The target is 6-carboxy-5,6,7,8-tetrahydropterin synthase from an unclassified member of the Planctomycetota, and the sequence used may be one domain of it. Enzymes of this family work on the pathway to queuosine, a modified tRNA base. The binder is a 70-residue minibinder. The structures here are modelled, and every verdict on binding is a prediction drawn from a score of the modelled interface, not a measurement.

Target sequence: MDFTNTGSVYFSEKFEFAAMHKLWNDDFTEQRNFELFGKCANPTGHGHNYIVEITIKKPIGDNLFSIADFEKIVDDELIKVVDHKNLNVDVPEFGRTNPTVENIAAFAWSKLTGKFNPVILHCVTVWETDRTYCSYYG

The site combines a target strand, G7 to E16, with a nearby loop and helix that supply F65, I67, A68 and E71. It offers greasy surface at V9, F11, F65 and I67, an aromatic ring at Y10, and acidic side chains at E13 and E71.

Starting binder: MRIRAYYFDADGKFVERDASPELLAPAAPFIAQILRESSSPDRDREVHFEHGGEILVIVFEPDDPRRRRR

Predicted complex (target, then binder):
């Protein structure tokens, strides 16, 4: 791109998925797990309706970005992988890592990074509740 | 679908504006692209145009309070 204009466009879209999770460490006692993870240490797990917002960055004058392709990539690479799943059981990356909101944001980033080239993945934000969230910038 | 526009000047000062034609003119081609290409018109989308320290924020909100098409 041969611009002298350095303006940027950030585009964000919110997607939804529903998933179950448990926060647990098998190396700890039940009491220690409860102290560390609180309600999220429930042995049967529990569900959340997550909102994930994906933000990309591109130059103002660049018209090569396809919103339809962006939406399909997010659906195929992330939403279909996590939606209506038990994160601890159905998502191998969470076999060794607790599916906290922070780790879900990092996971989403890992699934999407490099998928939008030449447009840059800027930020992934995941809400576990309307008050519990994490933004991950890579 | 409802479109709202917010403008921040080069000093970062917020100036709330309705989506006037003049405010939207630099963004119009991208707004048209979003409306043309979206697979789900009821999903929340947001665009920030950033140039010379000024920021134009365009928010696309569903008409339906449940945020879904009927």
């Amino acid at each position: 791109m041969d611009f002298t204009n350095t303006g940027s466009v950030y585009f964000s879209e919110k997607f939804e998925f529903a998933a179950m999770h448990k926060l647990w460490n098998d190396d700890f006692t039940e009491q220690r797990n409860f102290e560390l993870f609180g309600k999220c240490a429930n042995p049967t797990g529990h569900g959340h309706n997550y909102i994930v917002e994906i933000t990309i960055k591109k130059p103002i004058g660049d018209n090569l970005f396809s919103i339809a392709d962006f939406e399909k990539i997010v659906d195929d690479e992330l939403i279909k992988v996590v939606d209506h799943k038990n994160l601890n059981v159905d998502v191998p990356e969470f076999g060794r890592t607790n599916p906290t909101v922070e780790n879900i944001a990092a996971f989403a980033w890992s699934k999407l990074t490099g998928k939008f080239n030449p447009v840059i993945l800027h930020c992934v934000t995941v809400w576990e509740t309307d008050r519990t969230y994490c933004s991950y910038y890579g | 679908m409802r479109i709202r526009a917010y403008y921040f000047d080069a000093d970062g000062k917020f100036v709330e504006r309705d989506a006037s034609p003049e405010l939207l003119a630099p963004a119009a081609p991208f707004i048209a692209q979003i409306l043309r290409e979206s697979s789900s018109p009821d999903r929340d989308r947001e665009v920030h145009f950033e140039h010379g320290g000024e920021i134009l924020v365009i928010v696309f909100e569903p008409d339906d309070p449940r945020r879904r098409r009927r």

The binder meets this site with a helix (F30, Q33, I34, E37), a loop (S38 to D44) and a strand (R45 to H51). D44, E46, H48 and E50 pair through their backbones with target K14, S12, Y10 and S8. Each trial below changes the best design so far, which at first is this one.

Binder H48 sits mid-strand, over target Y10. What does the substitution H48F do? Predicted affinity is lower, and the starting design stays the best so far. H48 pairs with Y10 through the backbone and rests its side chain on it; F48 does both as well, and neighboring F49 even gains contact with I60. The listed contacts therefore don't explain the drop. One possible inference is that a purely nonpolar ring suits this spot less than a polar one.

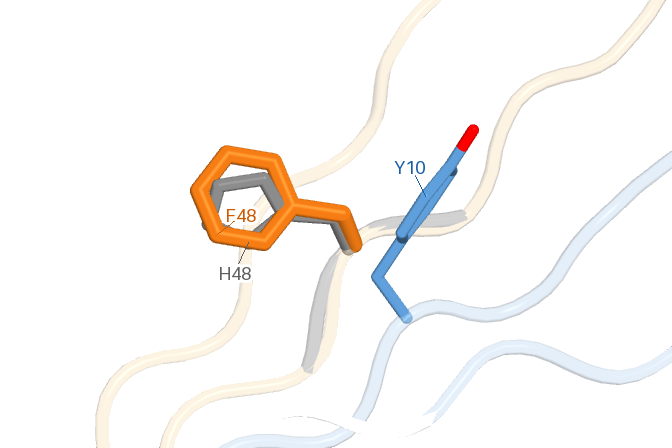
Binder H48F beside target Y10, with the old side chain in gray, the new one in orange and the target's residues in blue. Dashes in these pictures mark polar contacts in a single prediction; a bond that most other predictions lack is treated as absent in the text.

Suppose three positions change together: I34A on the helix, and R45Q and E50N on the strand. Is the triple variant still a good match? It is a much poorer predicted binder, and the best design so far is unchanged. Originally I34 covers F11 and I67, R45 touches F11 and forms salt bridges with E13 and E71, and E50 pairs with the backbone of S8. The variant has no reliable modelled placement, so its new contacts can't be read. Lost greasy surface and lost charge may both contribute, but the trial can't separate them.

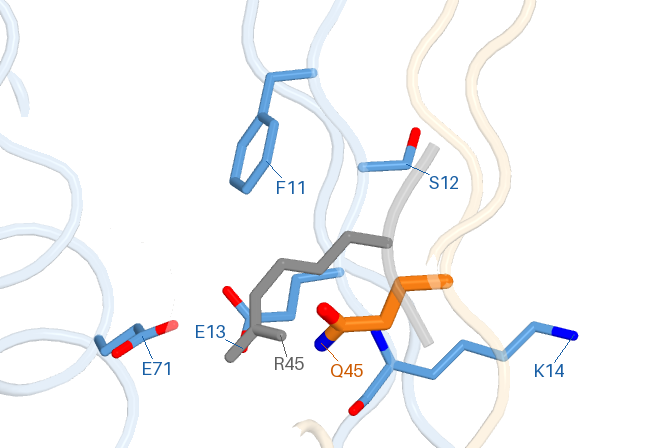
Binder R45Q, laid onto the earlier design's pose, near target F11, S12, E13, K14 and E71.

Loop residue R43 lies among E13, K14, F15 and E71. What if its charge is reversed, with R43E? Predicted binding is weaker, so R43 stays. The arginine forms salt bridges with E13 and E71 and also touches K14 and F15. In its place E43 sits near E13, acid beside acid, and the backbone hydrogen bond from S39 to E71 disappears. Charge repulsion is the likely reason.

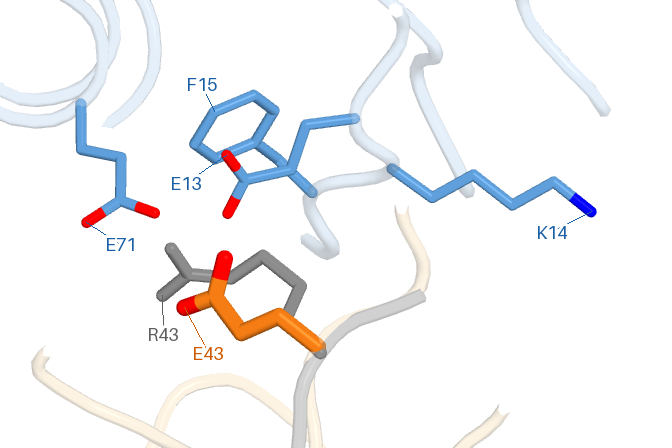
Binder R43E near target E13, K14, F15 and E71.

How much does the length of the acid at strand position 50 matter? The substitution E50D shortens it by one carbon. By the score the two designs are practically level, and the best design so far is retained. E50 pairs with S8 through the backbone, and D50 keeps that pairing. Since the recorded contact doesn't depend on the side chain, a small change there plausibly costs little.

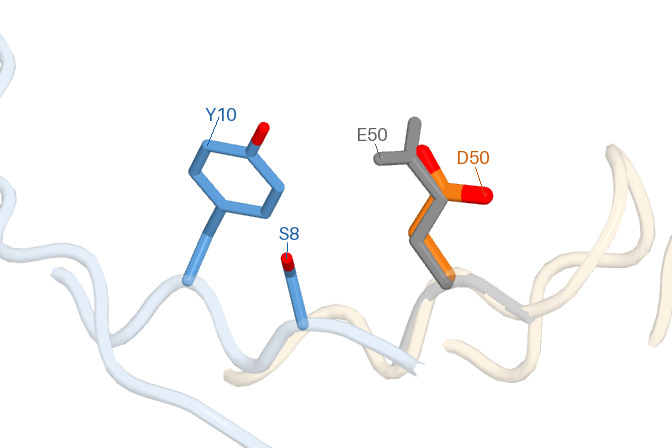
Binder E50D near target S8 and Y10.

R45, at the start of the strand, faces the acidic end of the site. Can a large aromatic stand in for it, as in R45W? The variant is inferior by the score and isn't carried forward. R45 touches F11 and E13 and forms salt bridges with E13 and E71. W45 has no dependable modelled position, so what replaces those contacts is unknown. A fair inference is that tryptophan's bulk doesn't make up for a missing positive charge beside two acids.

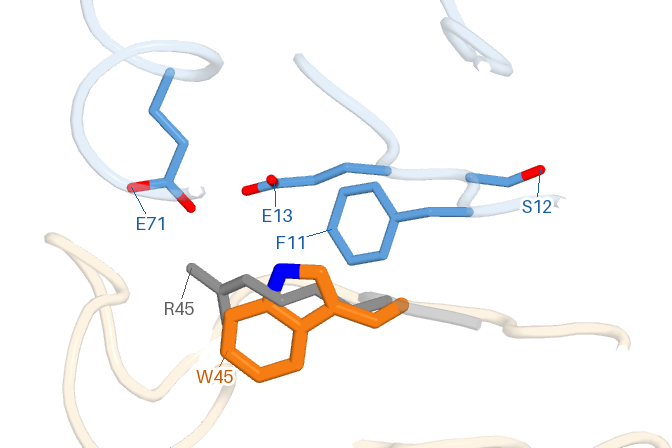
Binder R45W near target F11, S12, E13 and E71.

Back at loop position 43, would an aromatic with a hydroxyl do, as in R43Y? It is a poorer predicted binder, and the best design so far still has R43. Y43 touches E13 and E71 but forms no salt bridge with either, and contact with K14 and F15 goes. The backbone hydrogen bond from S39 to E71 is lost too, while the side chain of R70 gains one to the backbone of E16. The missing positive charge probably matters most.

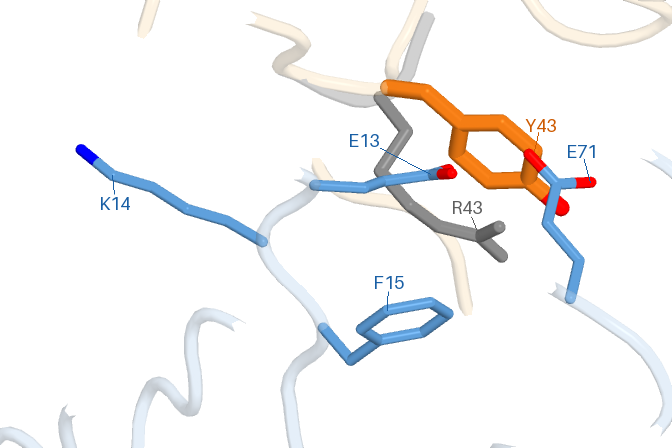
Binder R43Y near target E13, K14, F15 and E71.

Now E37I on the helix is combined with R45N and E46S on the strand. Does the set help? Predicted affinity is lower, and none of the three is kept. I37 still touches I67 but loses the side-chain hydrogen bond E37 made to that residue's backbone. N45 still reaches F11 and E13, without the salt bridges to E13 and E71. S46 keeps the backbone pairing with S12. Elsewhere, S39 loses both its hydrogen bonds to E71, and I34 loses F11. Weaker polar contact with the acids is a plausible cause, though no single substitution can be blamed.

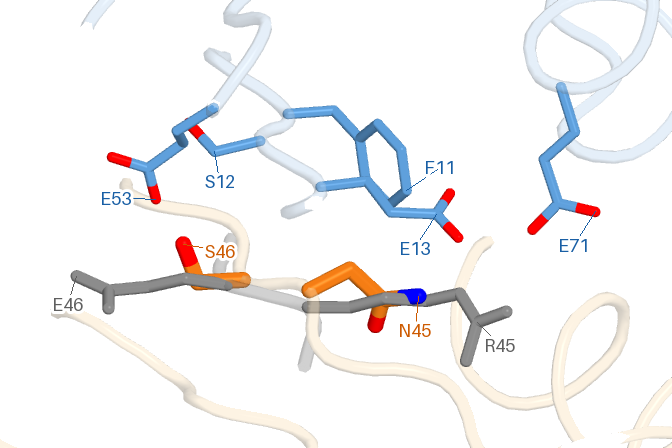
Binder R45N and E46S near target F11, S12, E13, E53 and E71.

Helix residue Q33 lies over the loop leading into the target's helix. Is greasy bulk welcome there, as in Q33F? Predicted binding is weaker, and Q33 remains. Its side chain hydrogen-bonds to the backbone of F65 and also touches I67. F33 keeps the I67 contact but cannot make the hydrogen bond. E37 loses its own bond to the backbone of I67, and F30 loses F11 and K58. The loss of polar side-chain bonding is the simplest explanation.

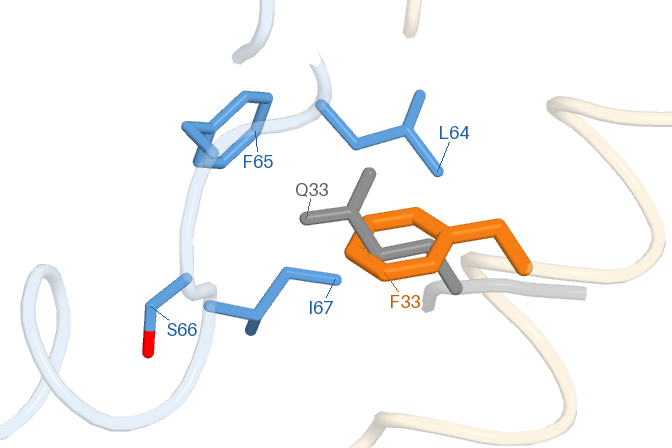
Binder Q33F near target L64, F65, S66 and I67.

F30, one helical turn before I34, covers V9, F11, K58 and F65. What follows from trimming it to leucine, F30L? Predicted affinity is about equal, and the best design so far stands. L30 makes only slight contact with V9 and F65, and V47 loses F11, yet the side chain of E50 gains a hydrogen bond to Y10. Leucine is smaller but still nonpolar, which may be why so much lost contact shows so little effect.

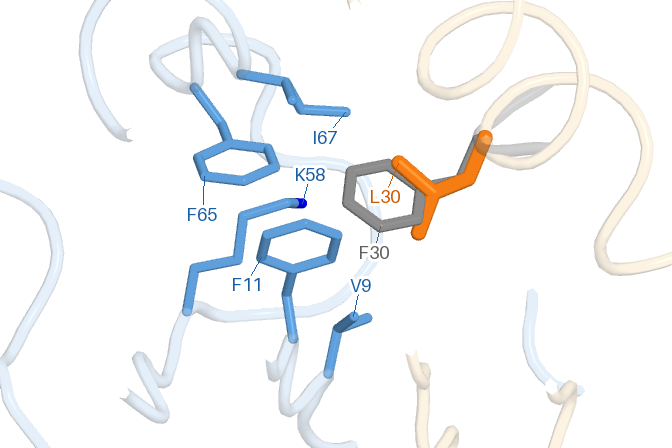
Binder F30L near target V9, F11, K58, F65 and I67.

Next come three loop and strand changes at once: S38K, R43H and R45F. What is the verdict? The variant is a poorer predicted binder and is set aside. S38 makes only light contact with I67 and E71, whereas R43 and R45 both form salt bridges with E13 and E71. The new side chains have no trustworthy modelled positions. Replacing two arginines beside acids probably hurts, but the separate effects can't be told apart.

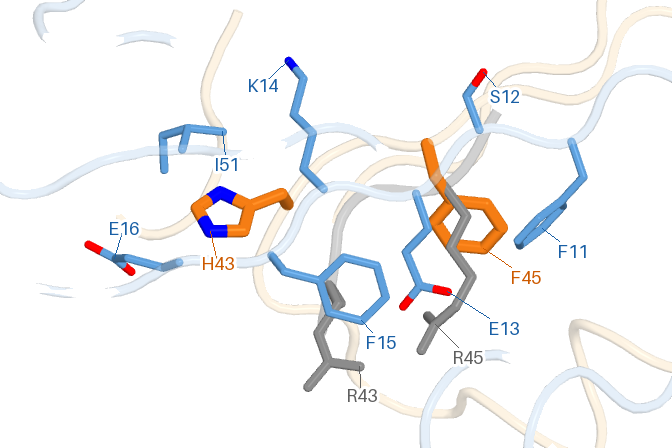
Binder R43H and R45F near target F11, S12, E13, K14, F15, E16 and I51.

What about S38T with R45N and E46L? This set is far inferior by the score, so the best design so far is unchanged. It removes the charge of R45, and it puts a greasy side chain at 46, where E46 pairs with S12 through the backbone. Again the variant's placement is too uncertain to show its contacts. The lost charge at 45 is a reasonable suspect, not a proven one.

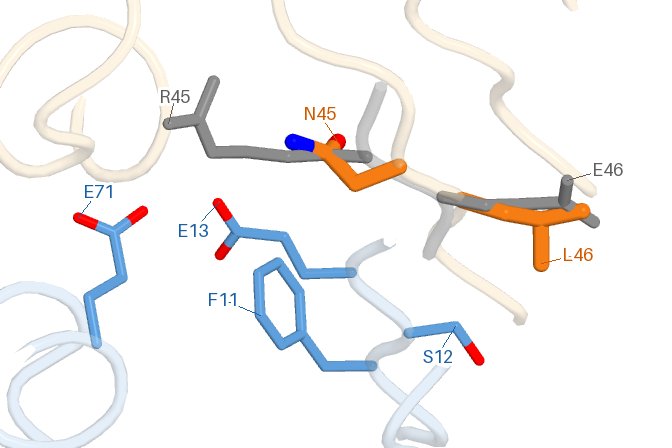
Binder R45N and E46L near target F11, S12, E13 and E71.

F14E, away from any steady target contact, is joined by Q33K on the helix and H51L at the strand's end. Does predicted binding move? Hardly: the score puts the two designs level, and the earlier one is kept. K33 still hydrogen-bonds through its side chain to the backbone of F65 and touches F65 and I67. H51 rests on G7, while L51 only brushes T4, T6 and G7. S39 loses both hydrogen bonds to E71. Lysine's polar reach may preserve position 33, but the three effects remain mixed.

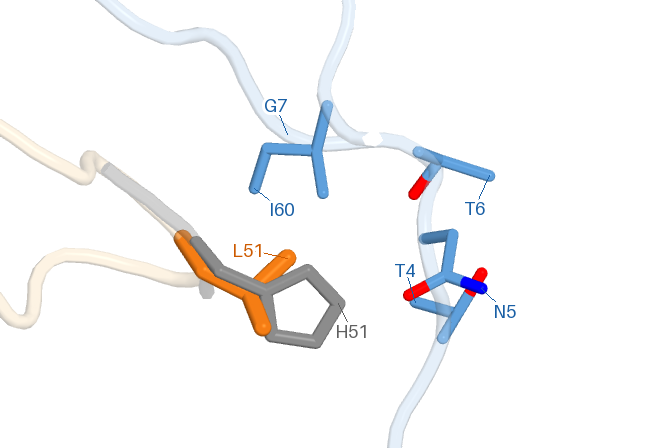
Binder H51L near target T4, N5, T6, G7 and I60.

Consider F30T, H48F and E50D together. How does this variant compare? Predicted binding is much weaker, and the best design so far holds. H48F alone scores lower and E50D alone scores about level; F30T is the new element. The variant's pose is not reliable enough to list contacts. Threonine is small and partly polar, so a poor match to the greasy patch F30 covers is a sensible guess, though the combination doesn't isolate it.

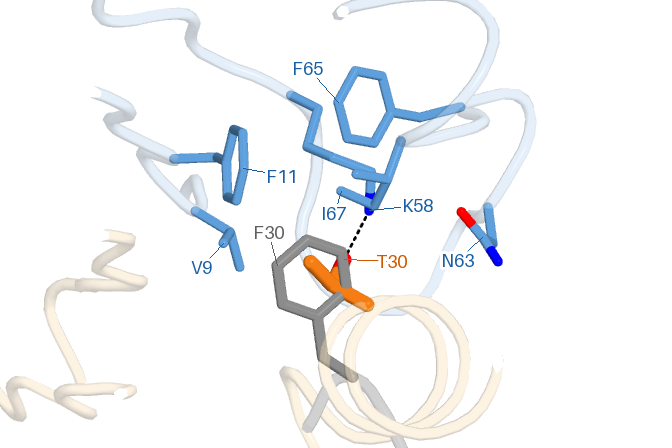
Binder F30T near target V9, F11, K58, N63, F65 and I67.

Position 48 over Y10 comes up again. What if it carries a long, positively charged side chain, H48R? Predicted affinity is higher, and H48R becomes the best design so far. R48 keeps both the backbone pairing and the contact with Y10. Around it, S38 gains a side-chain hydrogen bond to E71 while S39 loses its own; F30 loses K58, and I34 loses F11. These contacts don't account for the gain. Arginine's charge, favorable beside an aromatic ring, may help.

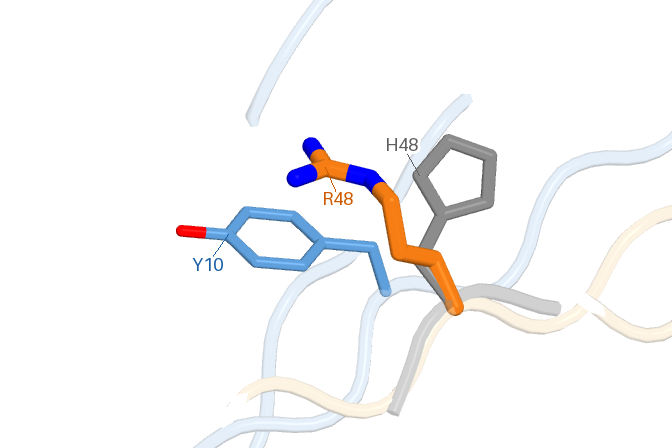
Binder H48R beside target Y10.

With R48 in place, F49 touches F3, V9 and I60. Does the smaller leucine serve, as in F49L? It is a better predicted binder and is carried forward. L49 touches only V9. I34 regains F11, and the side chain of S39 regains its hydrogen bond to E71, while S38 loses its bond there, V47 loses F11, and H51 loses a side-chain bond to the backbone of T6. With gains and losses this mixed, the contacts leave the improvement unexplained; leucine at least stays nonpolar against V9.

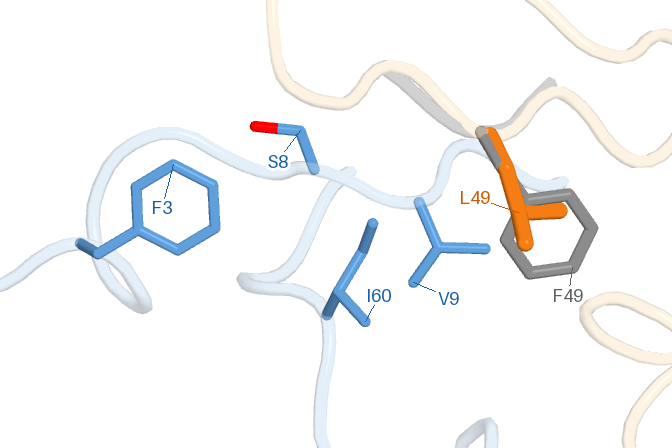
Binder F49L near target F3, S8, V9 and I60.

Finally, what do I34V, S40A and R45K do together, on top of H48R and F49L? The variant is superior by the score and becomes the new best. V34 still covers F11 and I67. A40 lightly touches E13 and E71, where S40 had no steady contact. K45 keeps F11 and E13 but not the modelled salt bridges, and S38 regains its hydrogen bond to E71. Each swap preserves the main character of its contact, yet none can claim the gain alone.

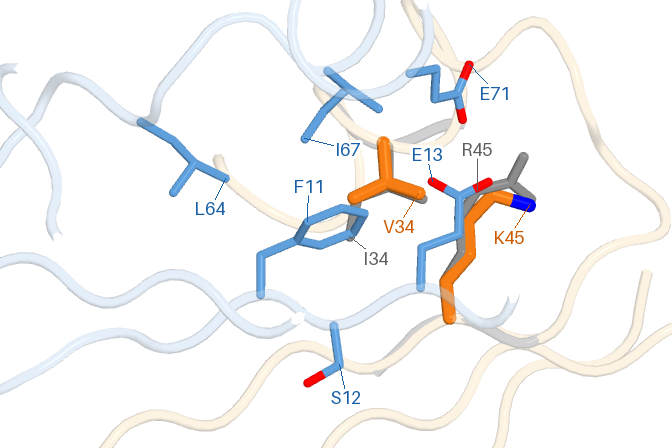
Binder R45K and I34V near target F11, S12, E13, L64, I67 and E71.

This last variant is the overall best, with a predicted affinity far higher than the starting design's. It carries I34V, S40A, R45K, H48R and F49L, and its interface is modelled with confidence.

Final binder: MRIRAYYFDADGKFVERDASPELLAPAAPFIAQVLRESSAPDRDKEVRLEHGGEILVIVFEPDDPRRRRR

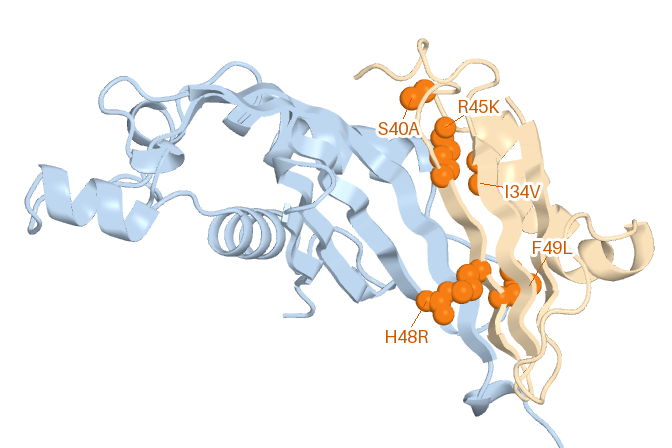
The whole final complex, with the target in pale blue, the binder in pale orange and the side chains that differ from the start as orange spheres.

What does this target want from a binder? The predictions favor a positive charge next to E13 and E71. At 43, arginine outscores glutamate and tyrosine in single swaps. At 45, tryptophan alone scores lower, and every set that removes the charge does too; lysine appears in a set that gains. At 48, over Y10, arginine scores above histidine, and phenylalanine below it.

On the helix, positions 30 and 34 face greasy surface and favor nonpolar side chains. Leucine holds level at 30, and valine at 34 belongs to a winning set, while threonine and alanine appear only in sets that fall far. Position 33 favors a polar side chain that can reach the backbone of F65: phenylalanine scores lower, and lysine is tolerated within a level set. At 49, leucine is favored over phenylalanine.

The strand's backbone pairing with S8, Y10, S12 and K14 is worth keeping, though it doesn't guarantee a good score, as H48F shows. The things to avoid are an acid at 43, loss of charge at 43 or 45, and greasy bulk at 33.